# Side-chain changes in a minibinder against a DUF433 domain-containing protein

The target is a DUF433 domain-containing protein.

Target sequence: MTLKELETQLLALTPEEKAQAIQILAQSLSNPWKGIEKTPGVCGGDARIANTRIPVWSLVNYRRLGASDGRILQDFPQLSAEDLVNAWNYSQAHPGEMEAAIQRNEED

Starting binder: SREERIAATKKELDDLAAKLKEVLKTKPVGEVLRKGVEWNIRLWEKKRDKFGDEGEPDDWMLVEPMQAFLAAALAG

Co-folded model of the target and the binder:
Amino acid sequence: MTLKELETQLLALTPEEKAQAIQILAQSLSNPWKGIEKTPGVCGGDARIANTRIPVWSLVNYRRLGASDGRILQDFPQLSAEDLVNAWNYSQAHPGEMEAAIQRNEED
Amino acid sequence: SREERIAATKKELDDLAAKLKEVLKTKPVGEVLRKGVEWNIRLWEKKRDKFGDEGEPDDWMLVEPMQAFLAAALAG
Repeated sequence: MTLKELETQLLALTPEEKAQAIQILAQSLSNPWKGIEKTPGVCGGDARIANTRIPVWSLVNYRRLGASDGRILQDFPQLSAEDLVNAWNYSQAHPGEMEAAIQRNEED
Repeated sequence: SREERIAATKKELDDLAAKLKEVLKTKPVGEVLRKGVEWNIRLWEKKRDKFGDEGEPDDWMLVEPMQAFLAAALAG
């Protein structure tokens, strides 16, 4: 679907619906997850710590293996405590994404 | 070229996996770190044969974690 094809539907929205659509689009353009990025072609497009190639799901799985925050910071010295908070906030909001990514990489 | 980069990354990951295996044999490594190291070795071994195939995800995701695990294991 192109923007031109969508235009008629957008212009037909009520004022309230147009305001909601603008807010949805604004949220889509701003990354609400501080310190977390998704980039096509980097880590397979998976969520990662900004400025690294360390996927959030990799940290989630290391935590499942028994690693504490202190252990992770020791083992990954390029990561800050803030990076881990950001990763945990992201993973807690996206548990299905984490499980799917972990499963995809364990099975194939 | 894409082919040269794939081959170079494959070699880098093979070298990292080999170093990780050697460190596990020669250094005292705690249980949690050992599990993390072994897990990353298994991930690469599973993906290795398909790495760089058409339509596959970017496989750079293992280089930094494996480098971090190697550094941690060498530090003790």

All structures and outcomes here are computed predictions, and none has been confirmed by experiment.

## Round 1

How does the starting binder respond to p.Pro57Ile/p.Trp60Asp, in a loop and helix 3 respectively?

Result: Predicted binding is improved, and this variant becomes the running best. Binder Trp60 has no stable partner, whereas Asp60 lies against target Arg53 and forms a salt bridge. Ile57 gives up proline's faint contact with target Gly44, and binder Arg42 gains a salt bridge to target Glu106. Charge pairing may explain the gain, though this round does not separate the changes.

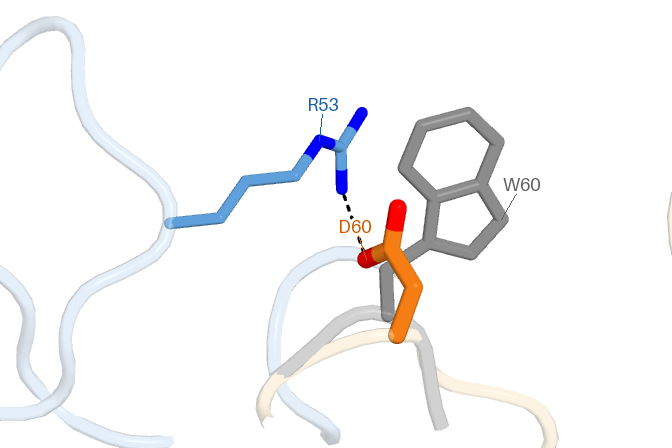
The p.Trp60Asp change beside target Arg53, with the old side chain gray, the new one orange and the target blue. The close-ups each come from a single predicted structure, whose polar contacts are dashed; the text goes by what most predictions agree on, which may be fewer bonds.

## Round 2

What follows from p.Lys47His/p.Glu64Ser, in helices 2 and 3?

Result: Predicted binding is greatly reduced. In the running best, Lys47 hydrogen-bonds to target Asn105, while Glu64 rests against target Thr52 and Arg53 and hydrogen-bonds to the latter's backbone. The variant cannot be placed reliably, so insufficient reach of the shorter side chains is only an inference.

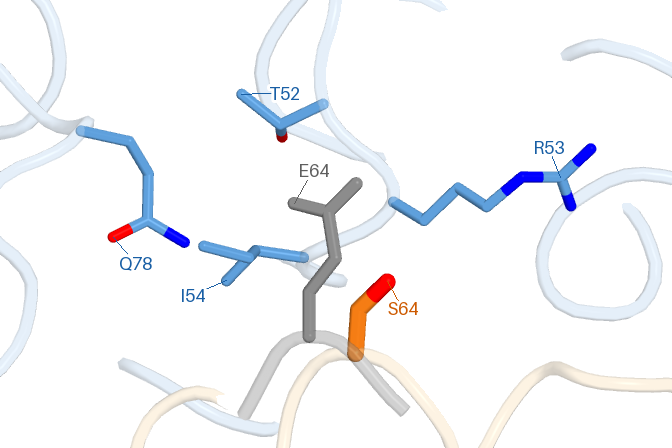
The p.Glu64Ser change with target Thr52, Arg53, Ile54 and Gln78.

## Round 3

How does p.Trp39Glu/p.Glu64Trp, exchanging residues between helices 2 and 3, fare?

Result: The exchange sharply reduces predicted binding and leaves no dependable pose. Binder Trp39 ordinarily lies against target Trp57, Ser58, Asn61, Tyr62 and Leu65 and hydrogen-bonds to Glu106. Glutamate probably suits that partly nonpolar surface poorly, but losing binder Glu64 may also contribute.

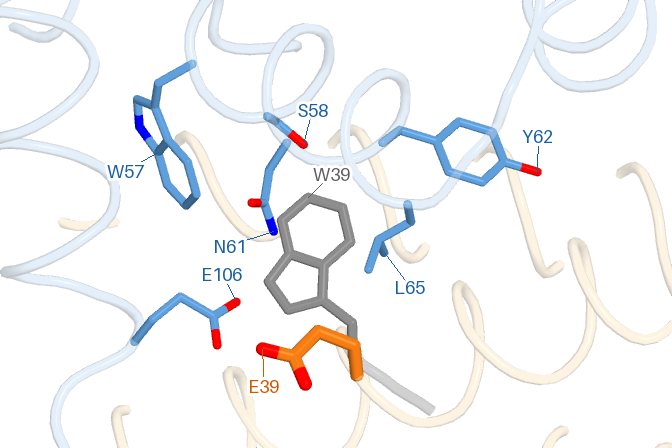
The p.Trp39Glu change overlaid on the earlier pose, near target Trp57, Tyr62 and Glu106.

## Round 4

What does p.Lys47Glu/p.Phe69Ser, in the same helices, do?

Result: Predicted binding is much reduced, and the binder's placement is uncertain. Serine removes the ring that binder Phe69 sets against target Tyr62 and Phe76, while Glu47 cannot donate lysine's hydrogen bond to target Asn105. Either change could be responsible.

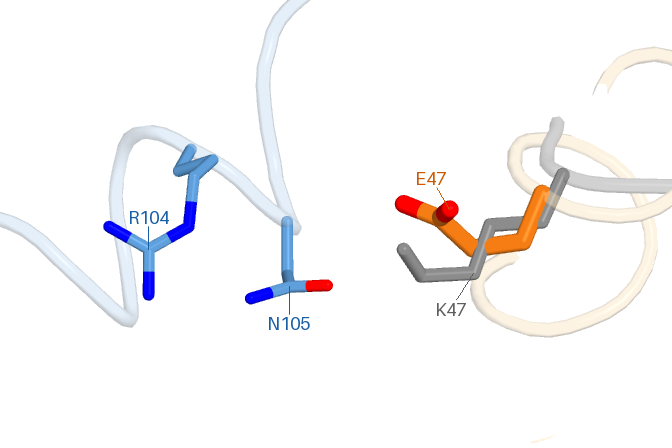
The p.Lys47Glu change overlaid on the earlier pose, with target Arg104 and Asn105.

## Round 5

What is the effect of p.Met61Gln alone, in helix 3?

Result: This change improves predicted binding and joins the running best. Like methionine, Gln61 fits against target Cys43, Pro55 and Trp57, but it adds hydrogen bonds to Asp46, Trp57 and the Cys43 backbone. An amide of similar length plausibly fills the same space while satisfying nearby polar groups. Elsewhere, binder Leu43 gains contact with target Glu106, and both salt bridges from round 1 disappear.

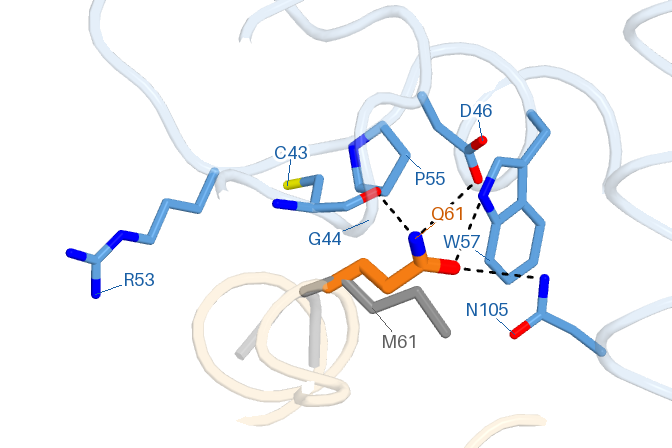
The p.Met61Gln change among target Cys43, Asp46, Pro55 and Trp57.

## Round 6

Farther along helix 3, what happens with p.Pro65Asp?

Result: Predicted binding is strongly reduced, with no reliable complex. Binder Pro65 only grazes target Arg53, Pro55, Ser58 and Phe76, so lost contacts hardly explain the drop. Aspartate may bring charge into a sheltered spot, or proline may shape the helix in a useful way.

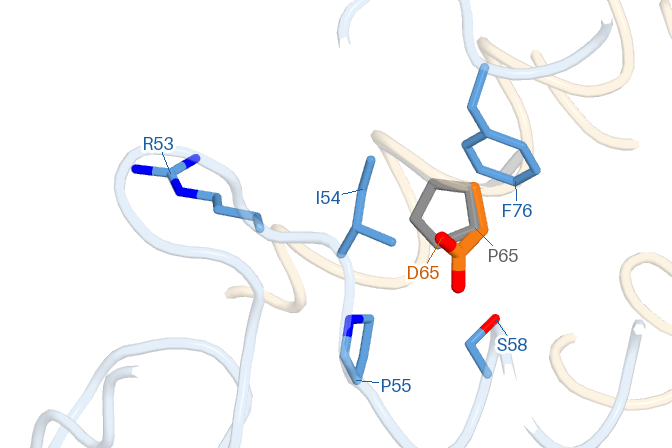
The p.Pro65Asp change overlaid on the earlier pose, near target Pro55, Ser58 and Phe76.

## Round 7

How does p.Gly30Pro/p.Gly76Gln, replacing two loop glycines, compare with the running best?

Result: Predicted binding is improved, and both changes carry forward. Neither glycine holds a steady contact, but Pro30 nestles against target Arg71 and Gln76 brushes it. Binder Val32 also trades target Tyr62 for Arg71. Extra packing or a stiffer loop may help, though neither change is tested alone.

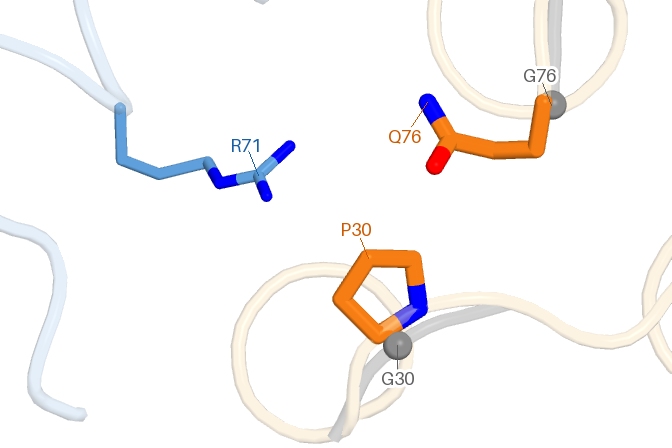
The p.Gly30Pro/p.Gly76Gln changes with target Arg71.

## Round 8

What comes of p.Val63Ile/p.Glu64Leu, at neighboring positions in helix 3?

Result: The pair greatly reduces predicted binding, and no trustworthy pose emerges. Binder Val63 only skims target Arg53, whereas Glu64 hydrogen-bonds to that residue's backbone. Leucine's side chain cannot make this bond, a plausible cost, although isoleucine's added bulk is not ruled out.

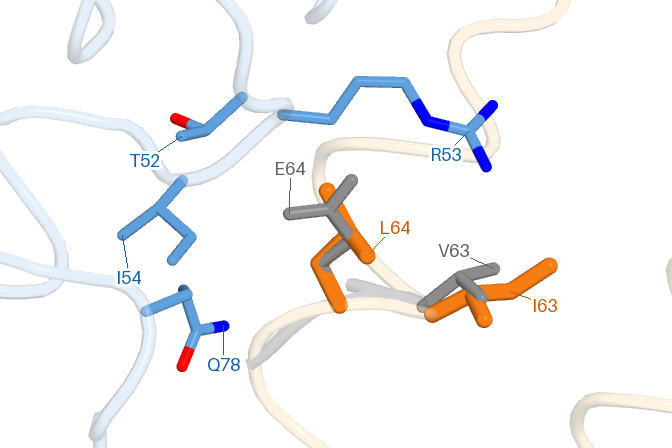
The p.Val63Ile/p.Glu64Leu changes overlaid on the earlier pose, near target Thr52 and Arg53.

## Round 9

What happens when p.Ile57Pro restores the starting loop residue?

Result: Predicted binding is essentially unchanged, and the running best keeps Ile57. Isoleucine has no lasting contact, while proline lightly touches target Gly44. Binder Asp59 gains a hydrogen bond to that glycine's backbone as binder Asp60 loses one to the backbone of target Cys43. This tolerance suggests that Asp60 matters more than Ile57 in round 1.

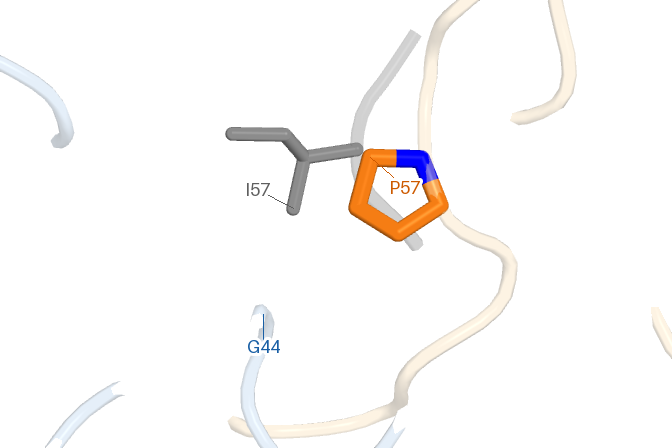
The p.Ile57Pro change beside target Gly44.

## Round 10

How does the design fare with p.Val32Phe/p.Pro65Glu, in helices 2 and 3?

Result: Predicted binding is far reduced, and the pose is unresolved. Binder Val32 sits against target Gly66, Ala67 and Arg71, where phenylalanine may be too large. Glu65 echoes the acidic replacement of round 6, so it might account for the loss by itself.

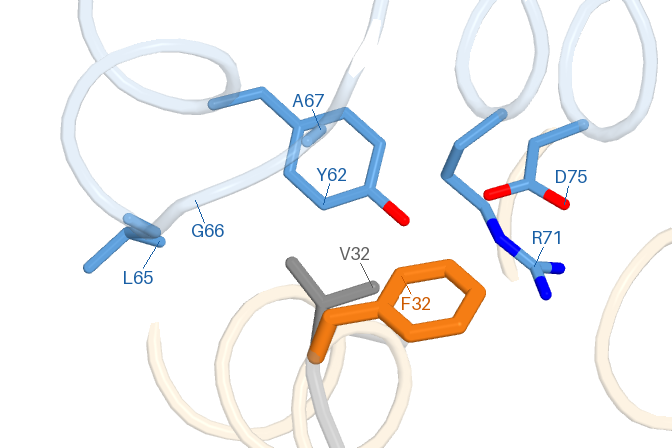
The p.Val32Phe change overlaid on the earlier pose, near target Gly66, Ala67 and Arg71.

## Round 11

Within helix 3, what does p.Glu64Tyr/p.Ala68Asn bring?

Result: These changes reduce predicted binding by a wide margin. Tyr64 still meets target Arg53 but loses the backbone hydrogen bond and the Thr52 contact. Asn68 keeps alanine's packing against target Phe76 and adds hydrogen bonds to Gln78 and the Asp75 backbone, while binder Asp60 gains packing against target Cys43. Added contacts thus guarantee nothing: the losses at position 64 may outweigh them, or asparagine may fit poorly.

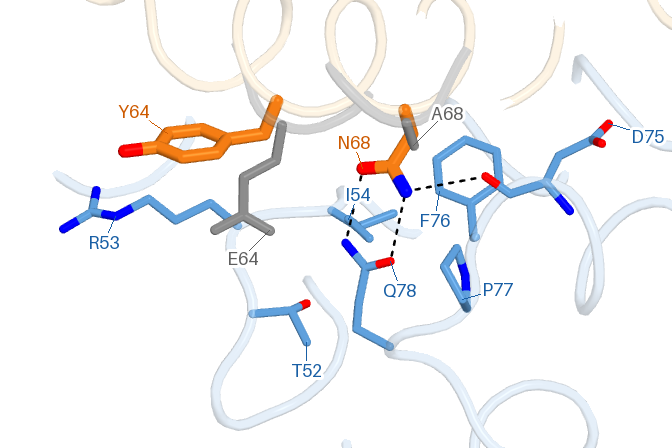
The p.Glu64Tyr/p.Ala68Asn changes with target Arg53, Asp75, Phe76 and Gln78.

## Round 12

What is the outcome of p.Lys47Tyr/p.Ala72Asn, in helices 2 and 3?

Result: Predicted binding is heavily reduced, without a credible placement. In the running best, Lys47 lies along target Asn105 and hydrogen-bonds to it, and Ala72 sits against target Asp75. Both replacements are bulkier, so crowding at either site is possible.

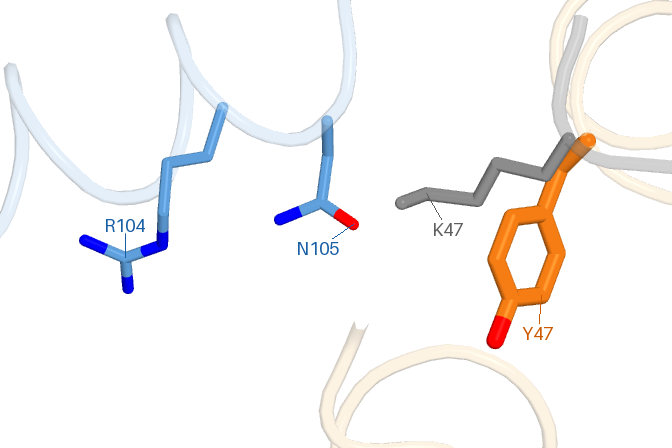
The p.Lys47Tyr change overlaid on the earlier pose, with target Arg104 and Asn105.

## Round 13

How does p.Trp39Arg/p.Lys47Asn, entirely in helix 2, perform?

Result: It greatly reduces predicted binding, leaving the new contacts unknown. Arginine could in principle pair with target Glu106, but probably cannot reproduce tryptophan's broad packing around target Trp57 and Tyr62. Asn47 may also fall short of lysine's partner, target Asn105.

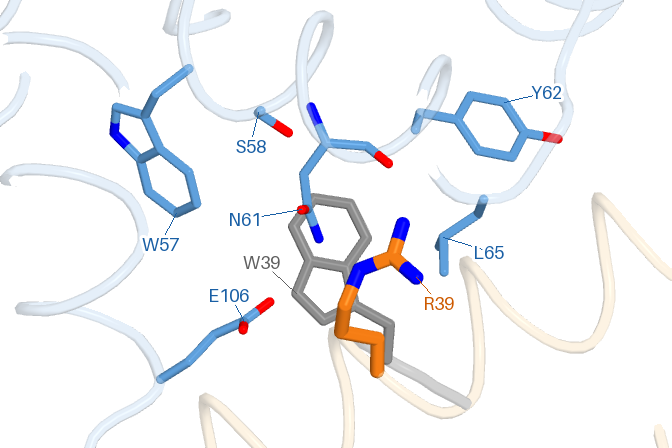
The p.Trp39Arg change overlaid on the earlier pose, near target Trp57, Tyr62 and Glu106.

## Round 14

What about p.Lys35Phe/p.Lys47Ser, also in helix 2?

Result: Predicted binding is sharply reduced, with no convincing pose. Binder Lys35 makes only glancing contact with target Leu65, whereas Lys47 engages target Asn105 directly. Every variant replacing Lys47 fares badly, which casts suspicion on Ser47, but each also carries a second change.

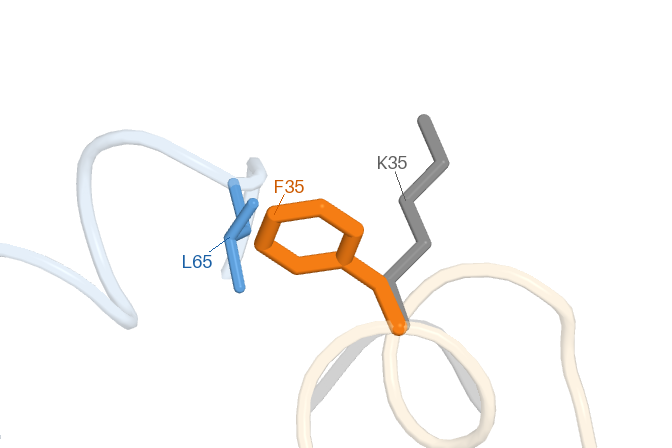
The p.Lys35Phe change overlaid on the earlier pose, beside target Leu65.

## Round 15

What happens when p.Asp60Ser/p.Glu64Ala removes two charges from helix 3?

Result: Predicted binding is greatly reduced. Ser60 preserves aspartate's contact with target Arg53 and its hydrogen bond to the Cys43 backbone. Ala64 still touches target Arg53 but loses the bond to its backbone and the packing against Thr52, making it the likelier cause. Elsewhere, binder Gln61 gains a hydrogen bond to target Asn105, and binder Trp39 loses contact with target Tyr62.

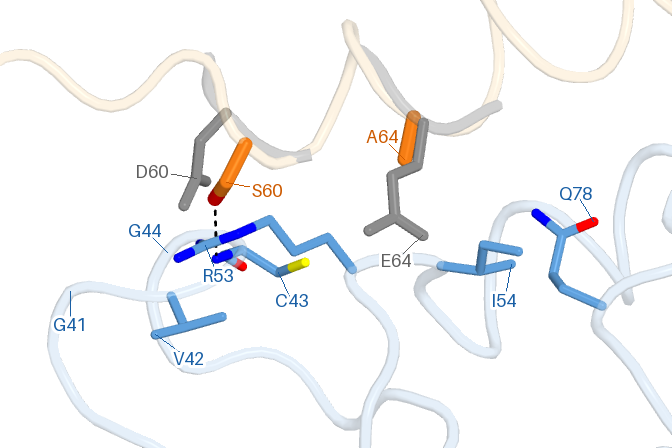
The p.Asp60Ser/p.Glu64Ala changes near target Cys43 and Arg53.

## Round 16

How does p.Leu33Arg/p.Glu64Gln, in helices 2 and 3, compare?

Result: Predicted binding is about unchanged, so the running best stands. Gln64 loses target Thr52 but retains the packing and backbone hydrogen bond at Arg53, suggesting that this bond matters more than charge. Where Leu33 grazes target Tyr62, Arg71 and Asp75, Arg33 forms a salt bridge with Asp75 but approaches the like-charged Arg71, effects that may cancel.

Binder Lys35 and Pro65 settle against target Leu65 and Phe76 respectively. Meanwhile, binder Trp39 loses target Tyr62, and binder Lys47 and Asp60 lose their hydrogen bonds to the target.

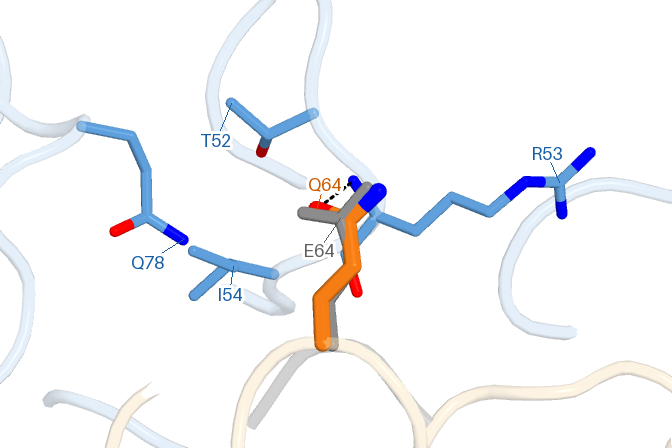
The p.Glu64Gln change with target Thr52, Arg53, Ile54 and Gln78.

## The overall best and what the predictions favor

The best design comes from round 7 and carries p.Gly30Pro/p.Pro57Ile/p.Trp60Asp/p.Met61Gln/p.Gly76Gln. Its predicted binding is greatly improved over the start, and its interface is modelled with confidence.

Final binder: SREERIAATKKELDDLAAKLKEVLKTKPVPEVLRKGVEWNIRLWEKKRDKFGDEGEIDDDQLVEPMQAFLAAALAQ

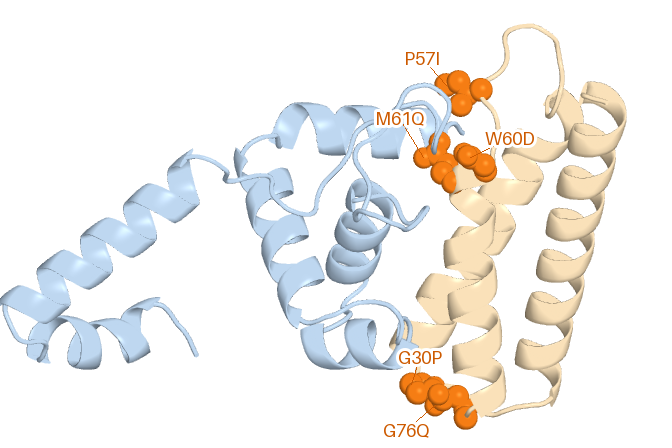
The final complex, with the target pale blue, the binder pale orange and side chains differing from the start as orange spheres.

On binder helix 3, the predictions favor polar side chains that both pack and hydrogen-bond: Gln61 at target Trp57, probably Asp60 at target Cys43 and Arg53, and glutamate or perhaps glutamine at position 64, reaching the Arg53 backbone. They also favor keeping Pro65. Binder Ala68, Phe69 and Ala72 supply nonpolar packing around target Tyr62, Asp75 and Phe76.

On helix 2, the favored design has the broad aromatic Trp39, nonpolar Leu43 and long Lys47 facing the region of target Trp57 and Asn105. Compact binder Val32 and the loop's Pro30 meet target Arg71.

The clearest thing to avoid is an acidic residue at binder position 65. Predictions from paired changes also argue against short, aromatic or nonpolar residues at position 64, and against replacing Trp39, Lys47 or Phe69.